# Shaping a minibinder for a Sulfitobacter DUF1810 protein

The surface this binder covers is largely helical, with a hydrophobic patch bordered by charged side chains and a histidine-bearing loop. It belongs to a DUF1810 domain-containing protein from Sulfitobacter, and the sequence shown may be just one domain. The binder has 63 residues and three helices.

Target: MPPEPENWEDDEDEFDHFTDAQDAIWDSVMAELQDGRKISHWMWFVFPVLEGVGESPTALFFALRDVQETREYLAHETLGPRLTRCMDLIAAHDDKTAAAILGKTDAYKLHNCATLFARAADDPTPFDRVLEVFFDGKPAQRTLDLL

Starting binder: VPLADLSRKERRRRMKEEALRLKEEYKANGINIYDPNDPETRFVALIVALEGGEIDPDFLRLI

Here is the predicted structure of the unmutated complex.
Amino acid sequence: MPPEPENWEDDEDEFDHFTDAQDAIWDSVMAELQDGRKISHWMWFVFPVLEGVGESPTALFFALRDVQETREYLAHETLGPRLTRCMDLIAAHDDKTAAAILGKTDAYKLHNCATLFARAADDPTPFDRVLEVFFDGKPAQRTLDLL
Amino acid sequence: VPLADLSRKERRRRMKEEALRLKEEYKANGINIYDPNDPETRFVALIVALEGGEIDPDFLRLI
């Protein structure tokens, strides 16, 4: 059997829908985060949130079920490092508001994403940094209510 | 069977199937799935792109 991550599940990965979507537009995600100006639609699968935060079909398709699945997302060999890099890139724009970078609706998604992952992570530093830079160090109440 | 009662993989599979069915319904009704103002048509456009069917030059603005 070839060496696979510990989360090997036959020829399926519970997060393939995330990597598939991200791989399709990753250069645009990186460029927009580096520029501090989002113009493409990628929030739900780049900054995932807990089920119940969003209600659209796209939100439901990419929602994380609970803290355990969030930990599994972070442990994923591709998705974990990608999320950490995204958090570092966006937090570097500490001279802008989240709404100026993302728009108001997507700033709300970032807030909930950072709150969820800070709760799930062994090292919450990149997520806490985002909360400090954009949200006065305060967690998103909607995510806390759903936990 | 409600989506909440399915495994997450099966739920995603059924959501993809419904999106592809809606694509045909929207085409028949003249609805542009590449208009970003409706969350359901945006989801349909995302699924179409990911299923490797058609790549719209405006892909970055729809998903």

Every structure and outcome here is a model's prediction, untested by experiment. Each mutant is made from, and compared with, the working design, meaning the best binder so far. Mutations are always in the binder, and are kept only where stated.

## 1. R8I, M15L, P39L and I63Y

Arg8, in helix 1, forms salt bridges with target Glu51 and Glu69. Met15 rests on target Pro57, Leu60 and Phe61, Pro39 meets target Ser56, and Ile63 grazes target His41. Are these mutations enhancing, neutral or detrimental?

Severely detrimental to predicted affinity. The mutant has no reliable placement on the target, and no single mutation can be blamed.

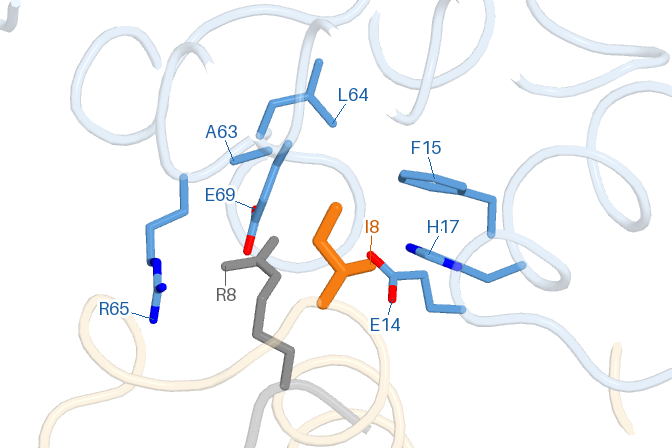
R8I near target Arg65 and Glu69, with the old side chain gray, the new one orange and target residues blue. Here and below, any dashes link polar atoms that lie close in one sampled model; the discussion ignores those that don't recur across predictions.

## 2. I63V

Ile63, the C-terminal residue, only brushes target His41. Which way does I63V shift affinity?

Neither way; predicted affinity is about unchanged. Valine brushes the same histidine, although binder Arg61 loses its backbone hydrogen bond there. The extra carbon of isoleucine apparently contributes little.

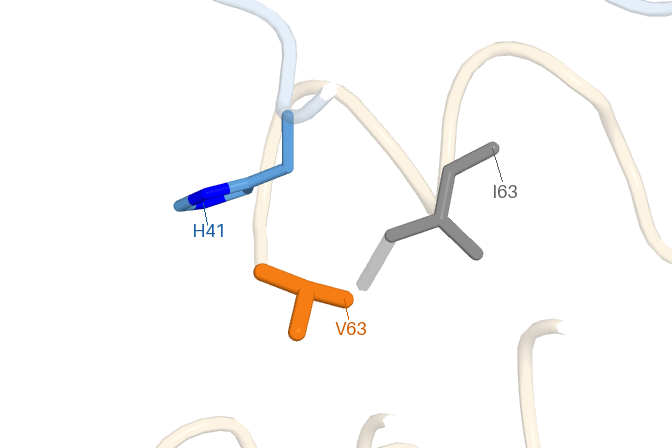
I63V beside target His41, with the old binder overlaid on the new pose.

## 3. L60Q

Binder Leu60, in helix 3, lies against target Ile25 and shares a backbone hydrogen bond with target His41. Does L60Q make the association less stable?

No, modelled stability is about the same. Yet the polar glutamine keeps no steady contact, so the contacts do not explain this tolerance.

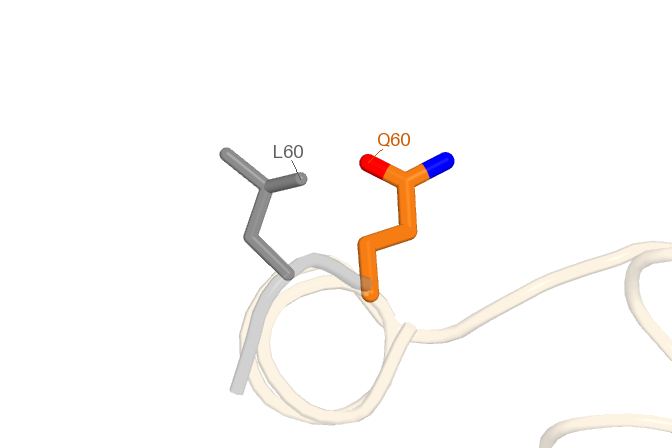
L60Q, with the old binder overlaid on the new pose.

## 4. I63L

Ile63 sits at the fringe of target His41. With I63L, is binding stronger or weaker?

Neither; it is predicted to be about equal. Leucine makes no lasting contact, while binder Arg61 picks up target Ser40. As with valine, the shape of this terminal side chain seems unimportant.

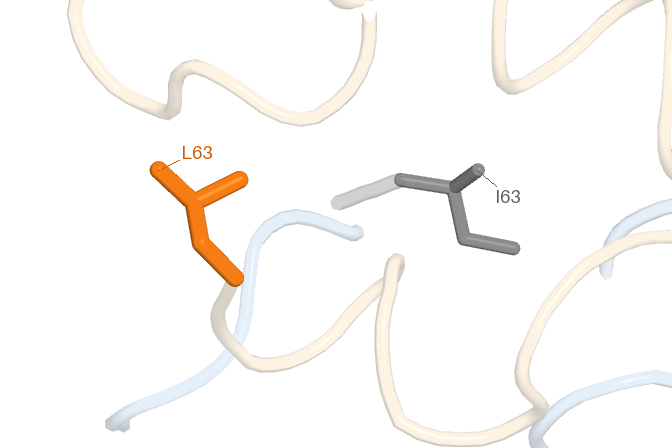
I63L, with the old binder superimposed on the new pose.

## 5. R8P

Besides its two salt bridges, Arg8 hydrogen-bonds to the backbone of target Ala63 and lies against target Arg65, a like charge. Would binding suffer with R8P?

No, predicted binding improves, and R8P enters the working design. Proline retains only the packing on Arg65. Binder Arg11 gains target Leu60 and binder Arg61 gains target Ser40, while two backbone hydrogen bonds to target His41 disappear. Proline suits the start of a helix and removes a charge repulsion, which may together outweigh the lost bonds.

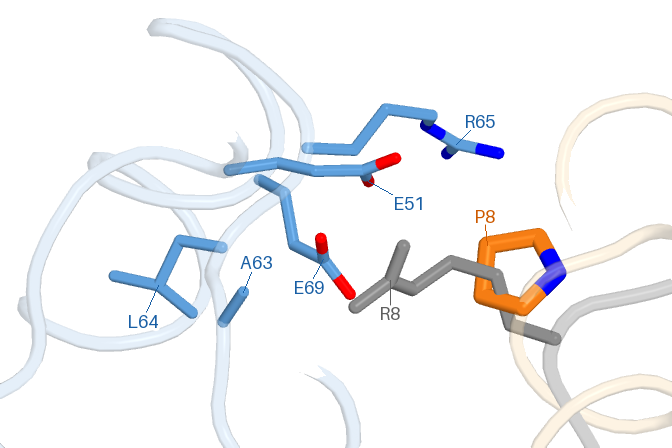
R8P among target Glu51, Ala63, Arg65 and Glu69.

## 6. L50M

Leu50, in helix 2, sits against target Ala21. Is L50M enhancing, neutral or detrimental?

Detrimental, by prediction. Methionine reaches target His17 as well as Ala21, and binder Arg42 gains a hydrogen bond to target His41, but binder Arg11 leaves target Leu60. The more flexible chain may fit less snugly than leucine, though the contacts give no clear cause.

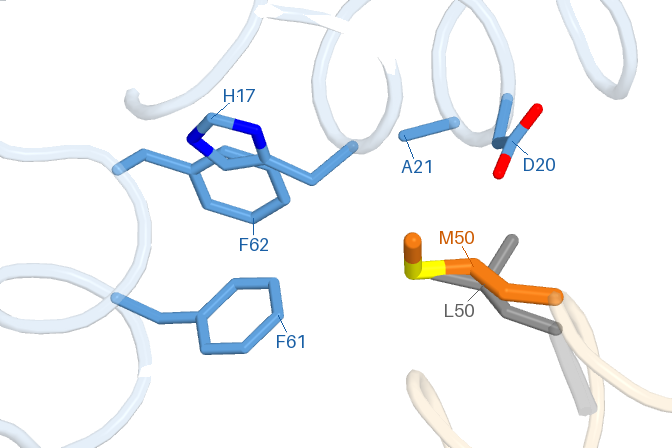
L50M near target His17, Asp20 and Ala21.

## 7. R11K, R12I, L50R and L62N

Arg11 pairs with target Glu51. Arg12 pairs with target Glu14 and lies on target His17 and Phe61. Leu50 meets target Ala21, and Leu62 skims target His41. Which way does affinity move?

Sharply downward in the prediction, with no dependable binding pose. Isoleucine cannot supply Arg12's salt bridge, and arginine puts a charge at a nonpolar contact. Either could matter, but neither is tested alone.

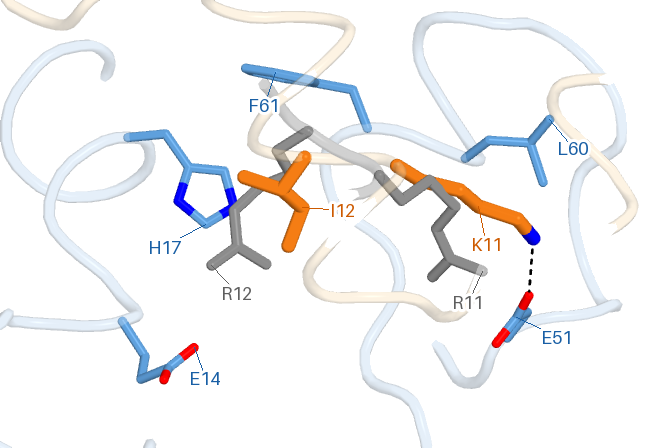
R12I and R11K near target Glu14, His17, Glu51 and Phe61.

## 8. I55L

Ile55, in the loop before helix 3, touches target Ala24. Does I55L destabilize the association?

No, the modelled association becomes more stable, and I55L joins the working design. Leucine covers both target Ala21 and Ala24. Binder Pro57 gains target Ser28, and binder Leu60 forms backbone hydrogen bonds with target His41. Branching farther from the backbone may help seat this segment, at least in these surroundings.

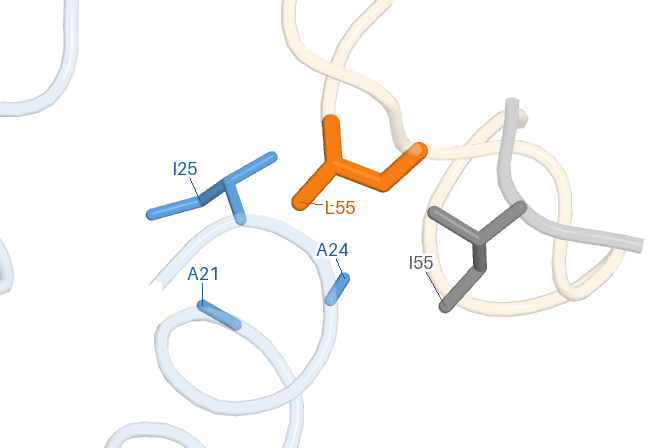
I55L against target Ala21, Ala24 and Ile25.

## 9. E18R, D56S, L62R and I63V

Glu18 and Leu62 have no steady target partners, Asp56 grazes target Ile25, and the backbone of Ile63 hydrogen-bonds to target His41. Is this mutant's binding stronger or weaker?

Stronger, as predicted, and the working design takes all four mutations. Their own contacts are unchanged. Elsewhere, binder Lys9, Leu50 and Leu60 gain packing on target Glu14, Asp20 and His41, respectively. The added positive charge may suit this acidic target, but no one mutation earns the credit.

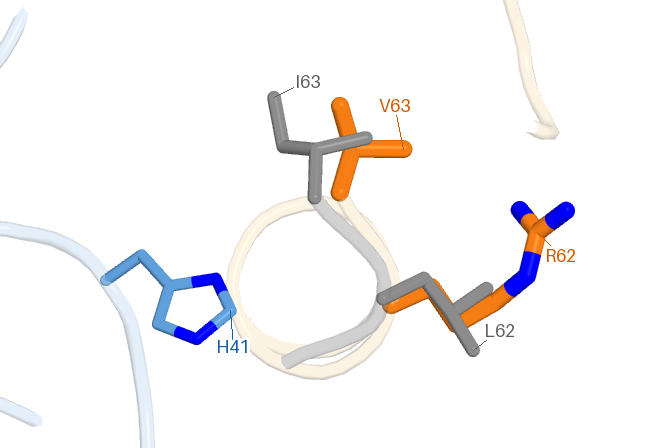
I63V and L62R near target His41.

## 10. L55I

Leu55 spans target Ala21 and Ala24. Would binding suffer if L55I restored isoleucine?

No, it is expected to hold steady. Isoleucine now rests on target Ile25 instead. The working design keeps leucine, but its earlier advantage seems to depend on the surrounding sequence.

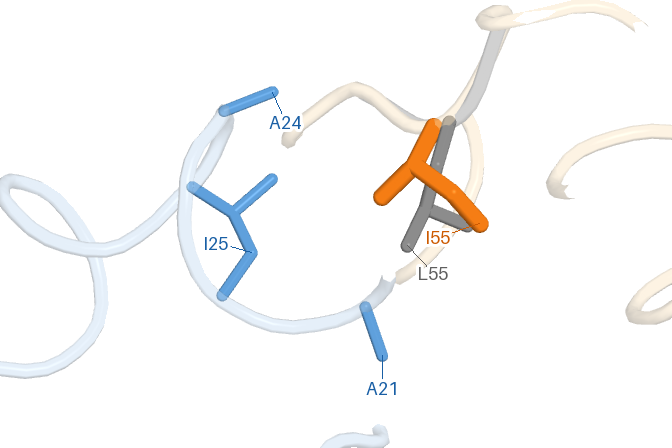
L55I beside target Ala21, Ala24 and Ile25.

## 11. K9R, F43Y, L46K and R61E

Lys9 forms a salt bridge with target Glu12. In helix 2, Phe43 lies on target Pro57, Thr58 and Phe61, and Leu46 on target Phe62. Arg61 rests on target Ile39 and Ser40. Is the combination enhancing, neutral or detrimental?

Highly detrimental to computed affinity, and no trustworthy pose emerges. Burying a hydroxyl and a lysine charge on the hydrophobic patch is plausibly costly, although the other two mutations may also contribute.

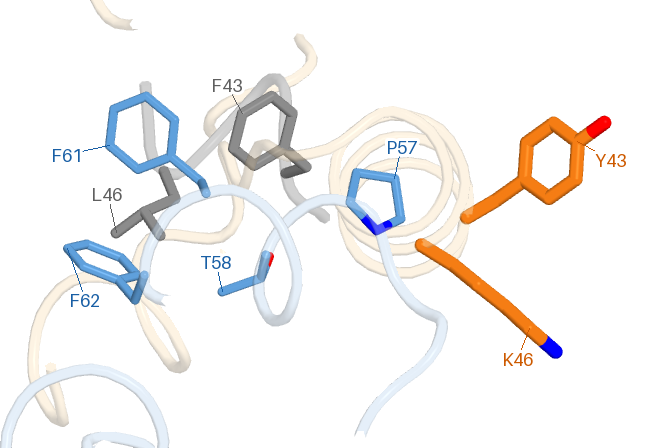
F43Y and L46K near target Pro57, Thr58, Phe61 and Phe62, with the mutant overlaid on the earlier design's pose.

## 12. R61N

Arg61, in helix 3, lays its long side chain along target Ile39 and Ser40. Which way does R61N shift affinity?

Downward; predicted affinity drops. Asparagine only skims that loop, and binder Leu60 and Val63 each lose a backbone hydrogen bond to target His41. Arginine's reach probably helps hold the binder's tail in place.

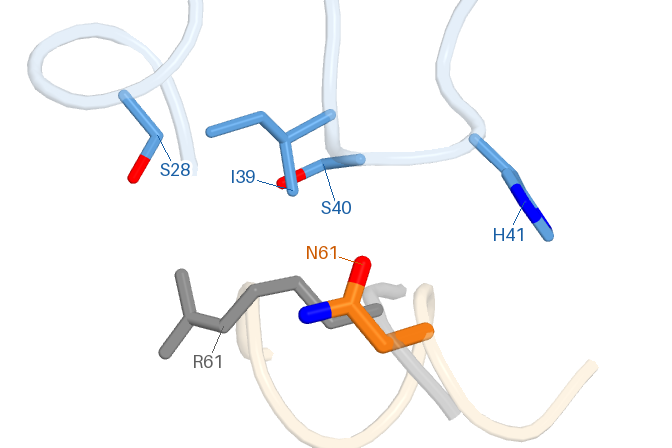
R61N beside target Ile39, Ser40 and His41.

## 13. A4K

Ala4, in the N-terminal loop, makes glancing contact with target Arg65. Does A4K make the association less stable?

No, computed stability stays about level. Lysine's contact is just as faint, so its charge can probably stay in solvent, clear of the arginine.

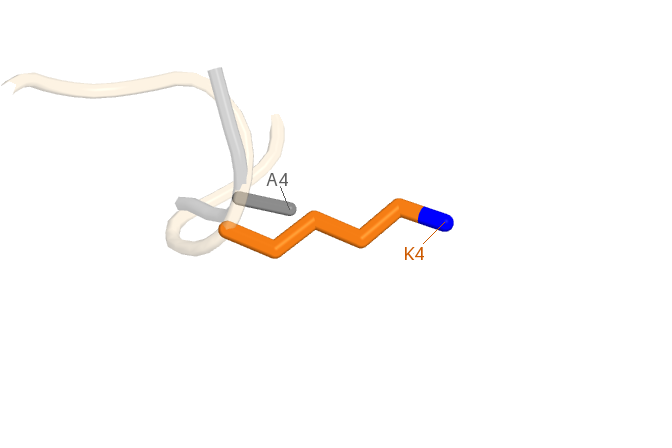
A4K in close-up, with no target residue near enough to draw.

## 14. S7P

Ser7, just before helix 1, also grazes target Arg65. Does S7P give stronger or weaker binding?

Neither; the two are modelled as about equal. Proline remains peripheral. The backbone of binder Ala4 gains a hydrogen bond to target Arg65 while binder Leu50 loses target Asp20, changes that may offset each other.

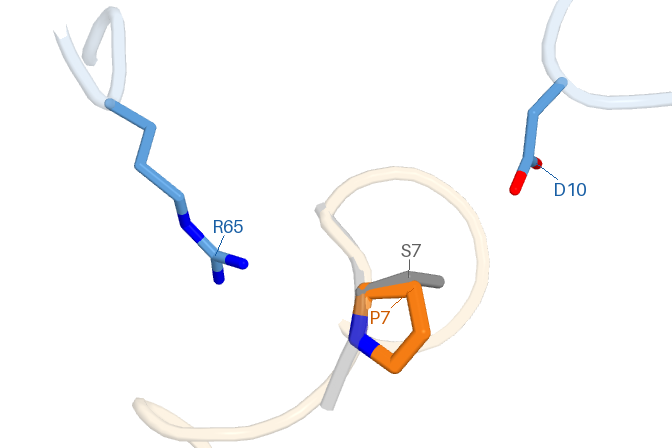
S7P near target Asp10 and Arg65.

## 15. P8R, L55F, S56D and R61P

Pro8 rests on target Arg65, Leu55 covers target Ala21 and Ala24, Ser56 brushes target Ile25, and Arg61 lies along target Ile39 and Ser40. Would binding suffer with these mutations?

Yes, predicted binding suffers greatly, and the pose shifts. Arg8 recovers its salt bridges to target Glu51 and Glu69, but Phe55 and Asp56 find no steady partners and Pro61 hardly reaches the target loop. Binder Pro57 also leaves target Ile25 and Ser28. A bulky ring at 55 and a proline within helix 3 may unseat this end, though their effects cannot be separated from the rest.

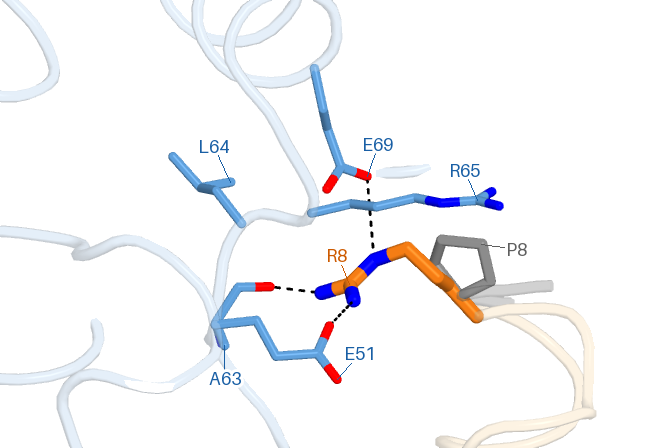
P8R among target Glu51, Ala63, Arg65 and Glu69.

## 16. K16R

Lys16, in helix 1, leans on target Phe61. Is K16R enhancing, neutral or detrimental?

Neutral for predicted affinity. Arginine makes the same contact, presumably because either long, positively charged side chain can lie against the ring.

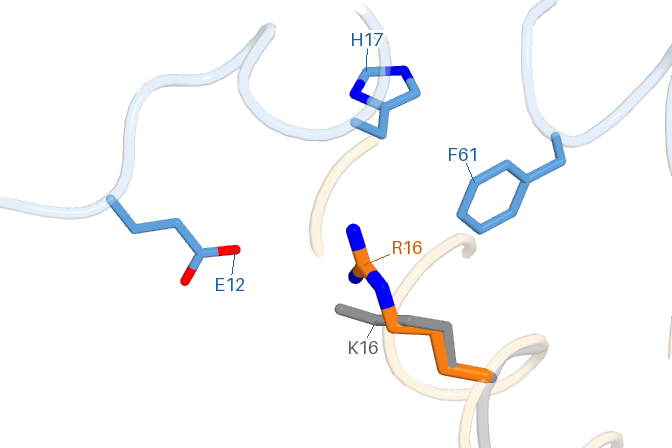
K16R near target Glu12, His17 and Phe61.

## 17. F43W

Phe43 sits on target Pro57, Thr58 and Phe61. Which way does F43W move affinity?

Steeply downward, according to the prediction. Tryptophan retains only Pro57. New contacts from binder Leu3 to target Leu60 and binder Leu46 to target Thr58 do not compensate. The site appears sized for phenylalanine, which would also fit the poor result of the mutant containing F43Y.

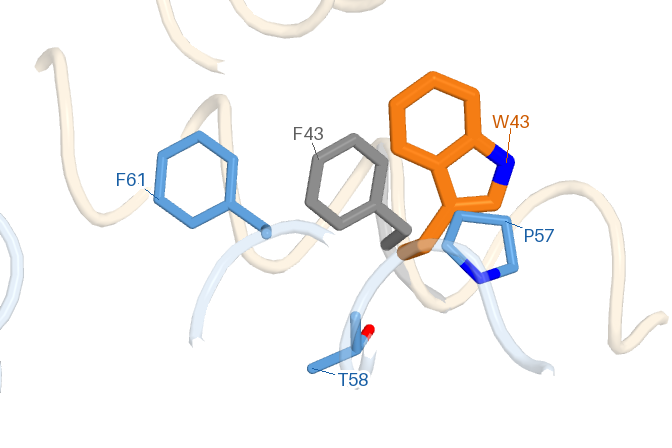
F43W against target Pro57, Thr58 and Phe61.

## What this target wants from a binder

The best design is mutant 9, carrying R8P, E18R, I55L, D56S, L62R and I63V. It is predicted to bind far better than the starting binder, with a confidently modelled interface.

Final binder: VPLADLSPKERRRRMKERALRLKEEYKANGINIYDPNDPETRFVALIVALEGGELSPDFLRRV

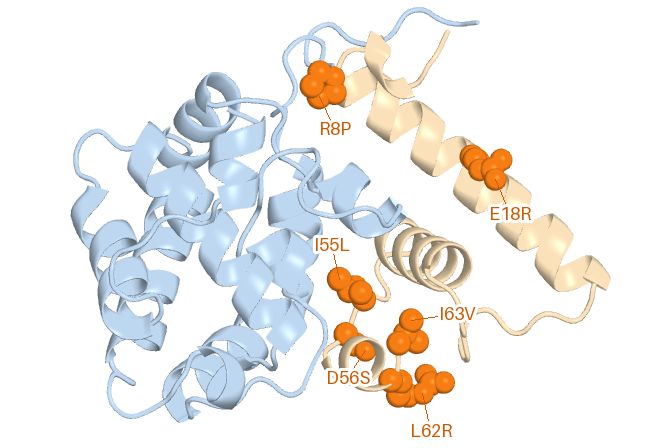
The final complex, with the target pale blue, the binder pale orange and side chains that differ from the start as orange spheres.

The predictions favor a close-fitting hydrophobic center. Binder Met15, Phe43, Leu46 and Ile47 cover target Pro57, Leu60, Phe61 and Phe62, with phenylalanine clearly preferred over tryptophan at 43. Along the target helix bearing Ala21 and Ala24, they favor leucine over methionine at binder position 50, and leucine or isoleucine at 55.

At the rim, binder Lys9, Arg11 and Arg12 pair with target Glu12, Glu51 and Glu14, though none is tested alone. Facing target Arg65, proline at binder position 8 does better than arginine despite giving up salt bridges. At the other end, the long Arg61 side chain seems to support the backbone hydrogen bonds from binder Leu60 and Val63 to target His41. Binder positions 4, 7, 16 and 63 tolerate the single substitutions tried.

The predictions argue against enlarging Phe43 or shortening Arg61. With less certainty, because those mutations come in groups, they also discourage charges at the hydrophobic contacts, loss of Arg12, a large ring at 55 and proline at 61.